Student: The site includes a phenylalanine on one of the target's strands. What does the binder place against it?

Tutor: Two alanines and a tyrosine from its third helix. The structures here are models, so every effect on binding is a prediction, not a measurement.

Student: The target is a dinitrogenase iron-molybdenum cofactor biosynthesis domain-containing protein from Eubacteriales: MKPRIAVASSDGKVVNKHFGNTNKFLVFEVDNKGVNFIEVRDATPCCSFGEHSEISLKKTIELISDCKAVVASQIGGGAAEMLAQKGIRAFIERDFIPEALNRVISSNRFKYLLKKLEKEIT

Our first template, a 63-residue minibinder, is: QTLEELFDEMAEQYKREGKSPKYVKRSIRFARNNIKSLKALRAYVKVVFPSASPSFKEKILNY

The two are predicted to dock like this:
């Protein structure tokens, strides 16, 4: 099974959206050679404060619940905790998507995740 | 081969949108390395070229 990464981006070019305010995620699948683009998922950004933000955040997290990592330009502490509870590792990047993905997949945090997944499946 | 012809169409679309030659070259290299199916390419084109003409989009969908 290949882990998936969701990237918060409005234009498919740059990691330019906060996790809770993105209208799109580009989803990639990781293999031993790199990343492969799979699809775009449409998300509903948070449009107000308070309980509406929490509901939108839960829906956004459900939208990417099949991913093992998420990349956004910012991820609030509450969102990071909810993502962690769902087993989704959070990365903050503000760069072109190729460069951000290369840093993520080369990171010790991500390599440890892959190692755990390989052990659990094998 | 087949995906290469579509990558050439994408390069022309970037140029029509006023992107520099360096930007176009880098963007096509990314697409070639990271998009391995027509289904994925079609989805990618919709997000990166939202204002492209129907004729461009039809080429991608019907290739």
């Amino acid at each position: 099974m290949k882990p998936r990464i969701a990237v918060a981006s409005s234009d498919g070019k740059v990691v330019n959206k906060h996790f809770g305010n993105t209208n799109k995620f580009l989803v990639f699948e990781v293999d031993n050679k790199g990343v492969n683009f799979i699809e775009v998922r449409d998300a509903t950004p948070c449009c107000s404060f308070g309980e509406h933000s929490e509901i939108s955040l839960k829906k956004t997290i459900e939208l990417i619940s099949d991913c093992k990592a998420v990349v956004a330009s910012q991820i609030g502490g509450g969102a990071a905790e909810m993502l962690a509870q769902k087993g989704i590792r959070a990365f903050i990047e503000r760069d072109f998507i190729p460069e951000a993905l290369n840093r993520v997949i080369s990171s010790n945090r991500f390599k440890y995740l892959l190692k755990k997944l390989e052990k659990e499946i094998t | 081969q087949t995906l290469e012809e579509l990558f050439d169409e994408m390069a022309e679309q970037y140029k029509r949108e006023g992107k520099s030659p360096k930007y176009v070259k880098r963007s096509i290299r990314f697409a070639r390395n990271n998009i391995k199916s027509l289904k994925a390419l079609r989805a990618y084109v919709k997000v990166v070229f939202p204002s492209a003409s129907p004729s461009f989009k039809e080429k991608i969908l019907n290739y």

Each candidate changes the template, the best binder so far, and is compared with it. What about Y23V+N34Y+A43V+V48A? On the target, Tyr23 grazes Lys13, Asn34 hydrogen-bonds to the Val35 and Phe37 backbones, Ala43 lies against Phe37, and Val48 against Gly12 and Lys13.

Tutor: It is far inferior by the score, with no reliable pose. Tyrosine probably cannot reproduce asparagine's side-chain hydrogen bond, but any of these changes could be responsible.

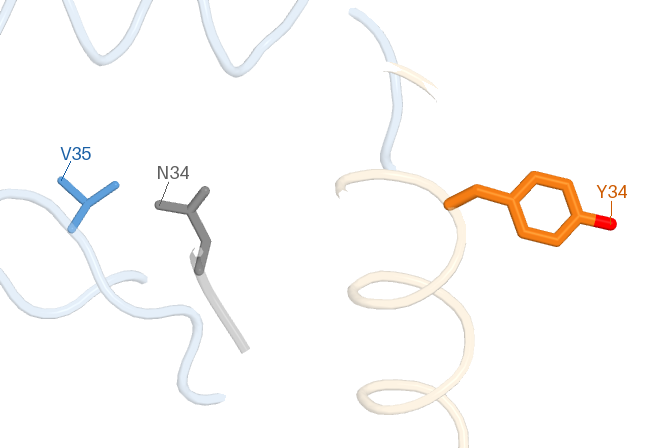
N34Y, laid onto the template's pose near target Val35, with the old side chain gray, the new orange and target residues blue. Each close-up shows one of several predicted models, with close polar atoms joined by dashes; some don't hold up in repeat predictions, and the text doesn't count them.

Student: And I28L+A40E? Ile28 has no steady target contact, while Ala40 rests on target Phe37.

Tutor: The pair is predicted to be strongly deleterious, and the binder finds no clear placement. A charged glutamate plausibly fits poorly against that ring.

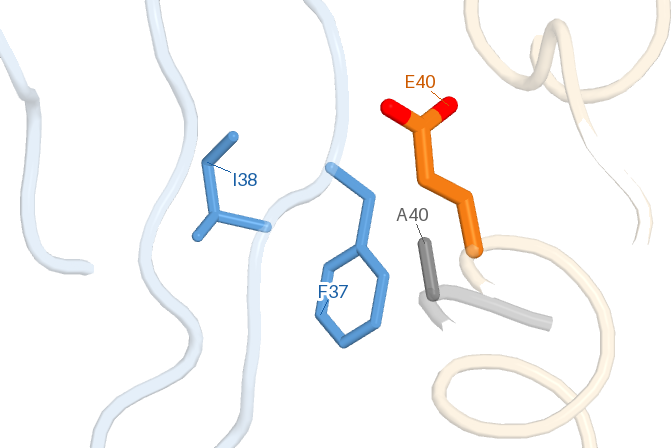
A40E beside target Phe37 and Ile38.

Student: Y14F+A43E+Y44A+V47A? Tyr14 lacks regular contact. Ala43 meets target Phe37, Tyr44 meets Leu26 and Phe37, and Val47 meets Asp11, Lys24 and Val40.

Tutor: That is computed to be highly unfavorable, leaving the docking uncertain. Adding charge while trimming two side chains likely spoils the third helix's nonpolar face.

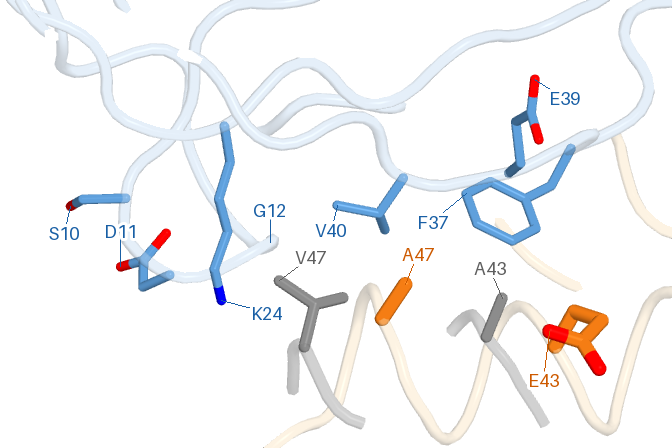
V47A and A43E with target Asp11, Lys24, Phe37 and Val40.

Student: What of F30Y+A40S? Phe30, in the second helix, touches target Phe28 and Pro98, and Ala40 touches Phe37.

Tutor: By the score it is much inferior, without a trustworthy pose. Each change brings a hydroxyl into a nonpolar contact, where it may lack a hydrogen-bond partner.

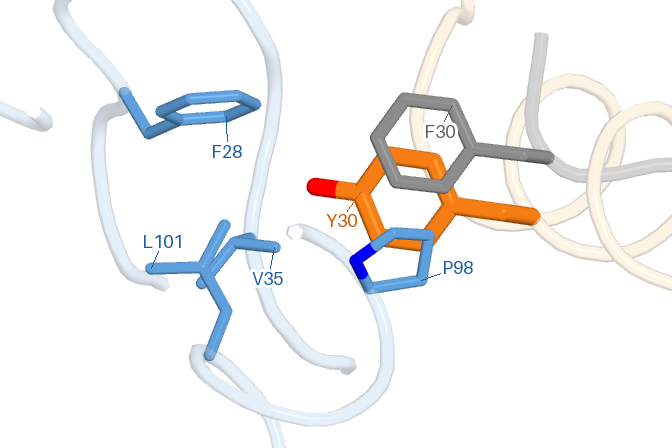
F30Y near target Phe28, Val35, Pro98 and Leu101.

Student: K19T+R26A+F30Y+A43G? Lys19 sits near the like charge of target Lys13, and Arg26 has no lasting contact. Phe30 and Ala43 cover the target's Phe28 and Phe37, respectively.

Tutor: The predicted effect is severely deleterious, and no convincing complex forms. Any relief of repulsion may be outweighed by the tyrosine hydroxyl, or by glycine loosening the helix.

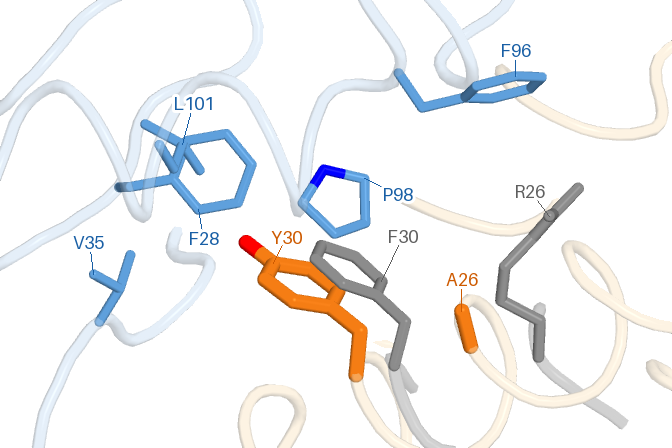
F30Y and R26A with target Phe28, Phe96 and Pro98.

Student: In R32K+S37N+P50G+I60L, none of the original residues steadily touches the target. What happens?

Tutor: The candidate is inferior by the score. The replacements stay off the target too, although binder Lys36 now meets target Asn36. The contacts don't explain the decline.

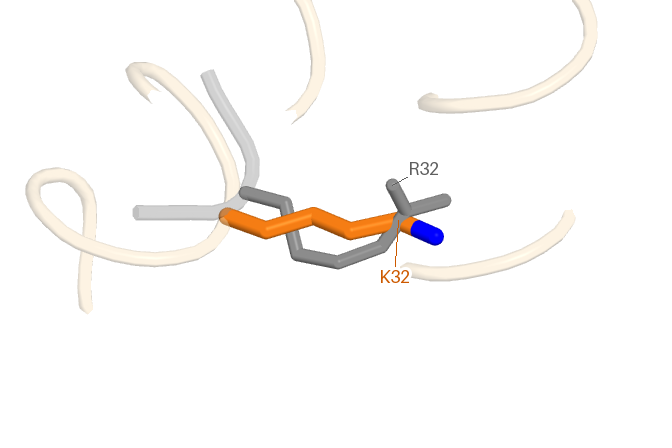
R32K, with no target residue close enough to draw.

Student: N33E+V45A+S53G+F56E? Asn33 brushes target Val35 and Asn36, and the others make no consistent contact.

Tutor: This is computed to be unfavorable, and the pose becomes doubtful. Losing hydrophobic bulk at 45 and 56 might unsettle the binder's own fold.

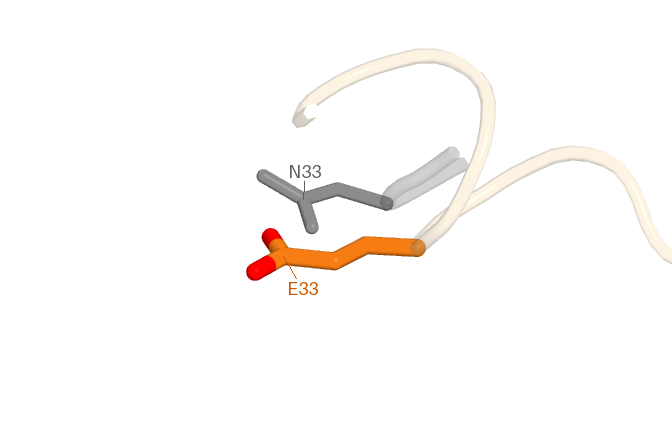
N33E, with no target residue in drawing range.

Student: A40T+V47E+V48I+S51F? Ala40 contacts target Phe37, Val47 contacts Asp11, Lys24 and Val40, and Val48 contacts Gly12 and Lys13. Ser51 has no steady partner.

Tutor: It comes out far inferior by the score and lacks a credible placement. Glutamate might repel target Asp11, and threonine might crowd Phe37.

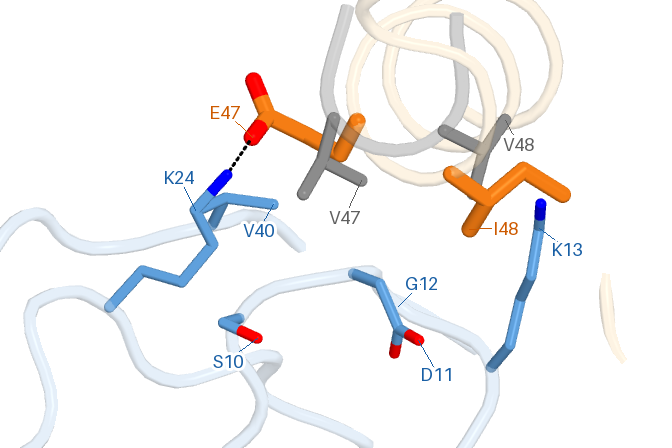
V47E and V48I with target Asp11, Gly12, Lys13, Lys24 and Val40.

Student: And V48I alone, where valine lies against the target's Gly12 and Lys13?

Tutor: It is predicted to be deleterious. Isoleucine keeps those contacts, but binder Asn34 loses its hydrogen bond to the target's Val35 backbone. Perhaps the extra carbon nudges the whole binder out of position.

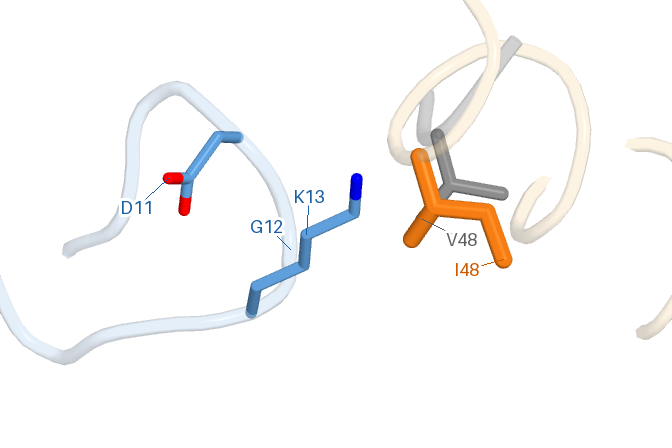
V48I beside target Asp11, Gly12 and Lys13.

Student: F30W+K46M? Phe30 rests on target Phe28 and Pro98, while Lys46 has no regular contact.

Tutor: The pair is computed to be strongly favorable and becomes the template. Trp30 keeps both partners, binder Ile35 reaches target Phe37, and binder Lys19 is no longer near target Lys13. The broader ring probably covers the nonpolar patch better. Met46 stays off the target, though it could contribute indirectly.

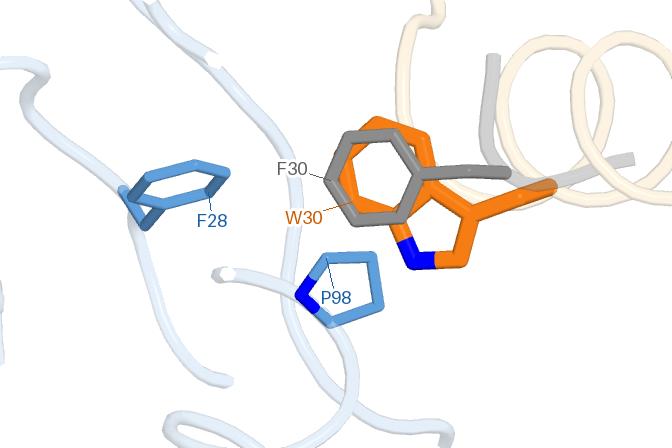
F30W against target Phe28 and Pro98.

Student: E17L+A40G? Glu17 skims target Lys13, and Ala40 sits on Phe37.

Tutor: That is predicted to be very deleterious, with no dependable pose. Glycine removes a packing methyl and tends to weaken helices, while leucine gives up a possible charge attraction. Either could matter.

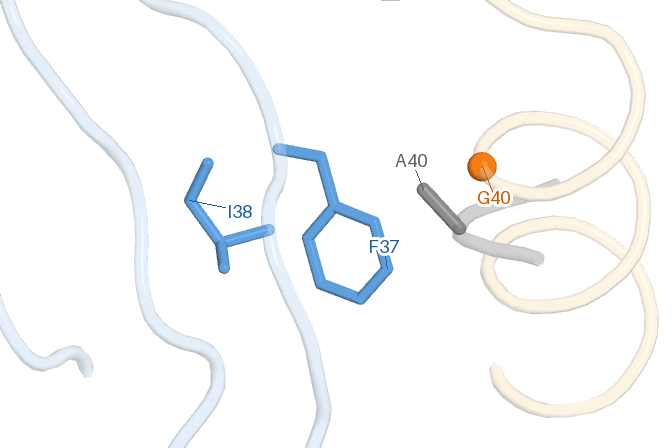
A40G near target Phe37 and Ile38.

Student: What about R32K by itself? Arg32 has no steady hold on the target.

Tutor: It is inferior by the score. Lysine has no hold either, binder Val47 loses target Gly12, and binder Lys19 returns near target Lys13. Any effect seems indirect.

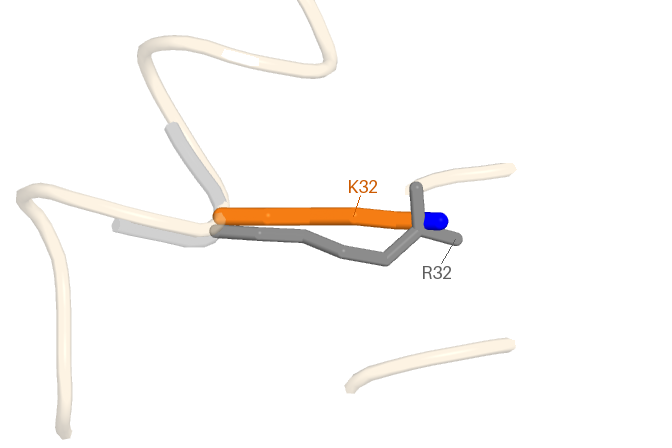
R32K, too far from the target for any of its residues to be drawn.

Student: L3M? Leu3, in the first helix, has no consistent target contact.

Tutor: The change is predicted to be beneficial, so it joins the template. Methionine gains no contact, and binder Lys19 again approaches the like charge of target Lys13. The interface offers no explanation for the gain.

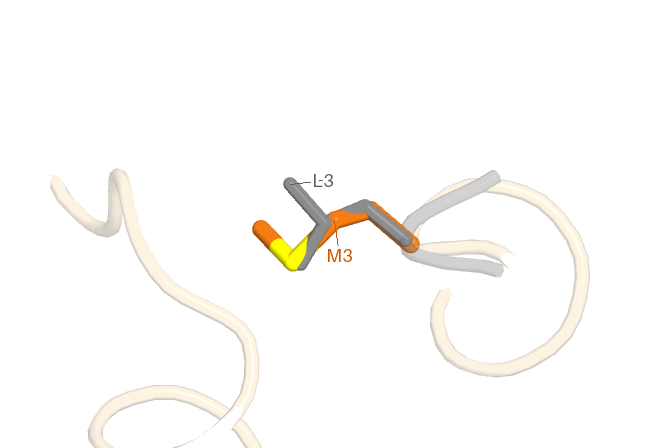
L3M, with no target residue near enough to show.

Student: K36V+Y44W+V47I+V48K? On the target, Lys36 grazes Asn36, Tyr44 meets Phe37, and Val47 meets Gly12, Lys24 and Val40. Val48 touches Gly12 and Lys13, with a backbone hydrogen bond to the latter.

Tutor: The set is computed to be markedly unfavorable, and its placement is unresolved. Lysine could repel target Lys13 and tryptophan could be too bulky, but neither is tested separately.

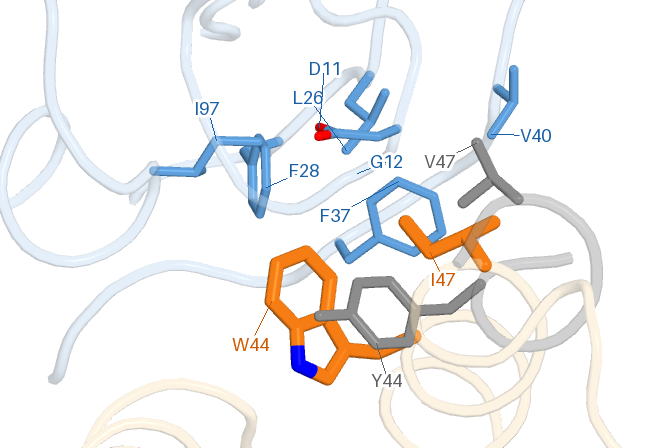
V47I and Y44W with target Gly12, Leu26, Phe37 and Val40.

Student: A40Y+V48Y? Ala40 now touches target Phe37 and Ile38, and Val48 still adjoins Gly12 and Lys13.

Tutor: It is far inferior by the score, with no settled pose. Large rings where small side chains fit closely would likely hold the helix away from the target.

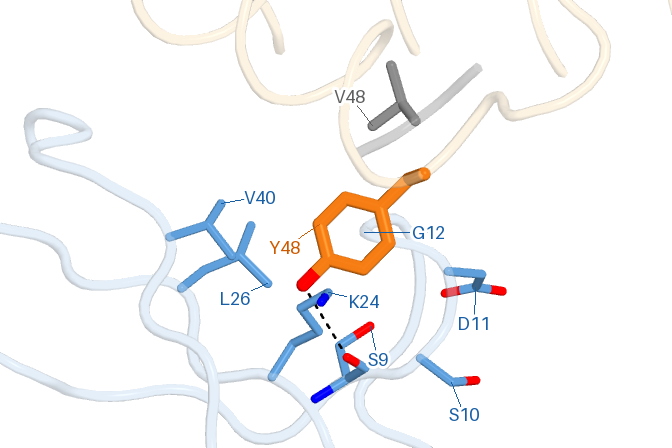
V48Y near target Asp11, Gly12 and Lys24.

Student: N33A? Asn33 only brushes the target's Val35 and Asn36.

Tutor: This is predicted to be strongly deleterious. Alanine still grazes target Asn36, and binder Tyr44 picks up target Leu26. Such small shifts don't account for so large a drop.

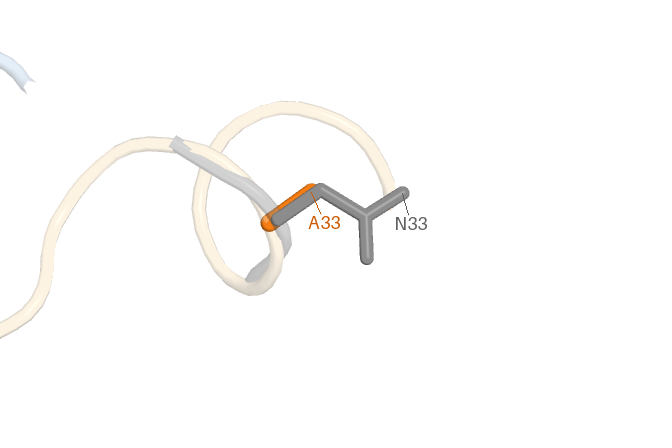
N33A, with no target residue close enough to appear.

Student: S55E? Ser55, in the fourth helix, has no lasting target contact.

Tutor: It is predicted to be neutral, and the template stays. Glutamate makes no steady contact either, which may be why the charge is tolerated.

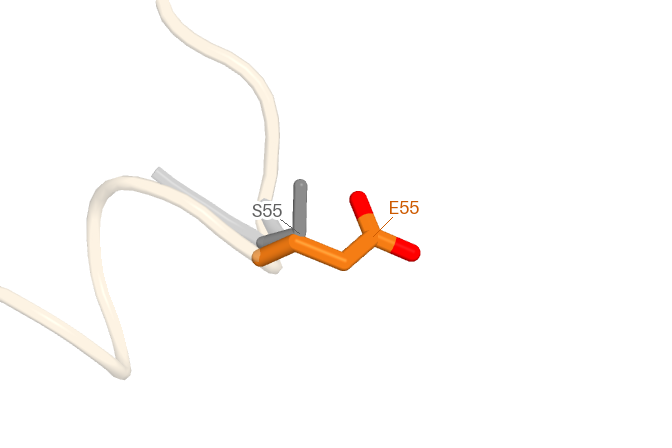
S55E, with no target residue within drawing distance.

Student: R32K+V47I+P50S+S51G? Only Val47 regularly touches the target, at Gly12, Lys24 and Val40.

Tutor: The combination is superior by the score and becomes the template. Ile47 keeps those partners and adds target Asp11 and Leu26, although binder Val48 loses its backbone hydrogen bond to target Lys13. Fuller packing is a plausible cause, perhaps helped by the altered loop at 50 and 51. No change can take sole credit: V47I also appears in a much inferior candidate, and R32K alone is unfavorable on an earlier template.

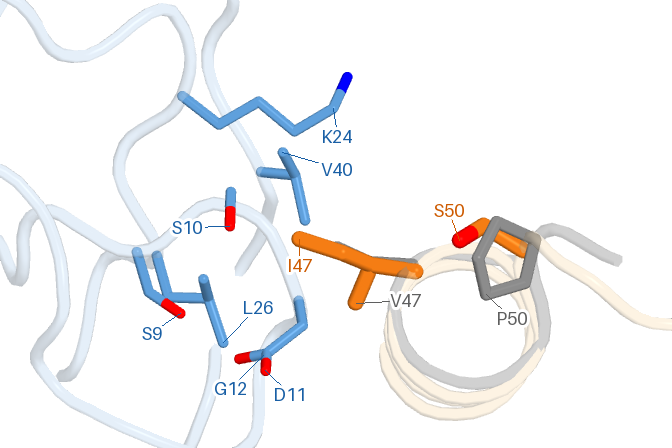
V47I and P50S with target Asp11, Gly12, Lys24, Leu26 and Val40.

Student: Q13E+A40V+I47E+K59E? Gln13 and Lys59 lack steady contacts. Ala40 lies on target Phe37 and Ile38, and Ile47 spans Asp11, Gly12, Lys24, Leu26 and Val40.

Tutor: It is computed to be highly unfavorable, with no reliable docking. Glutamate at 47 would put charge against target Leu26 and Val40, and valine may overfill position 40.

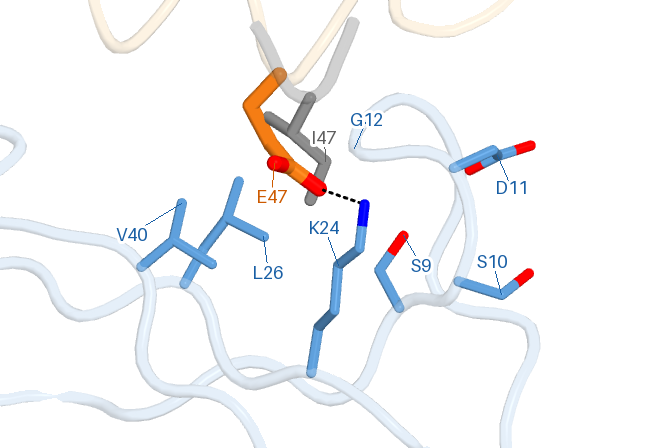
I47E with target Asp11, Lys24, Leu26 and Val40.

Student: Which design is best overall?

Tutor: The one carrying L3M+F30W+R32K+K46M+V47I+P50S+S51G. It is far superior to the start by the score, and its interface is predicted with confidence.

Its sequence is: QTMEELFDEMAEQYKREGKSPKYVKRSIRWAKNNIKSLKALRAYVMIVFSGASPSFKEKILNY

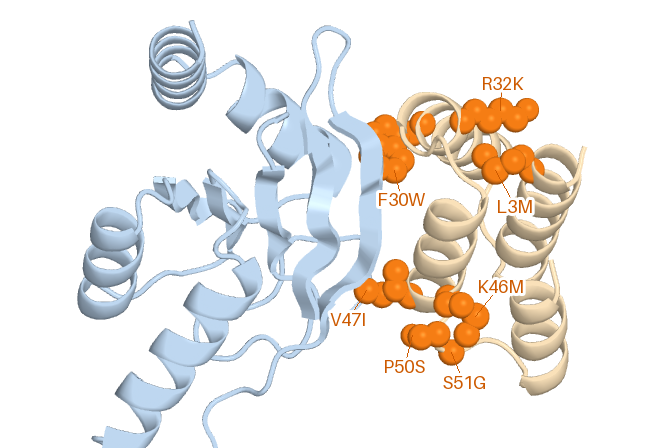
The final complex, with the target pale blue, the binder pale orange and side chains that differ from the start as orange spheres.

Student: So what does this target want from a binder?

Tutor: The predictions favor close nonpolar packing alongside hydrogen bonds to a target strand. In the binder's second helix, that means a broad aromatic, Trp30, on target Phe28 and Pro98, and Asn34 bonding to the backbone of target Val35 and Phe37. Neighboring Asn33 is worth keeping despite its light contact.

In the third helix, they favor small Ala40 and Ala43, with aromatic Tyr44, around target Phe37. Position 47 suits a branched hydrophobic residue, isoleucine in the best design, reaching target Leu26 and Val40. At 48, valine is preferred to isoleucine against target Gly12 and Lys13.

They disfavor charge on that helix face, a hydroxyl at 30, and anything larger or smaller than alanine at 40 or 43, though those warnings all come from combined changes.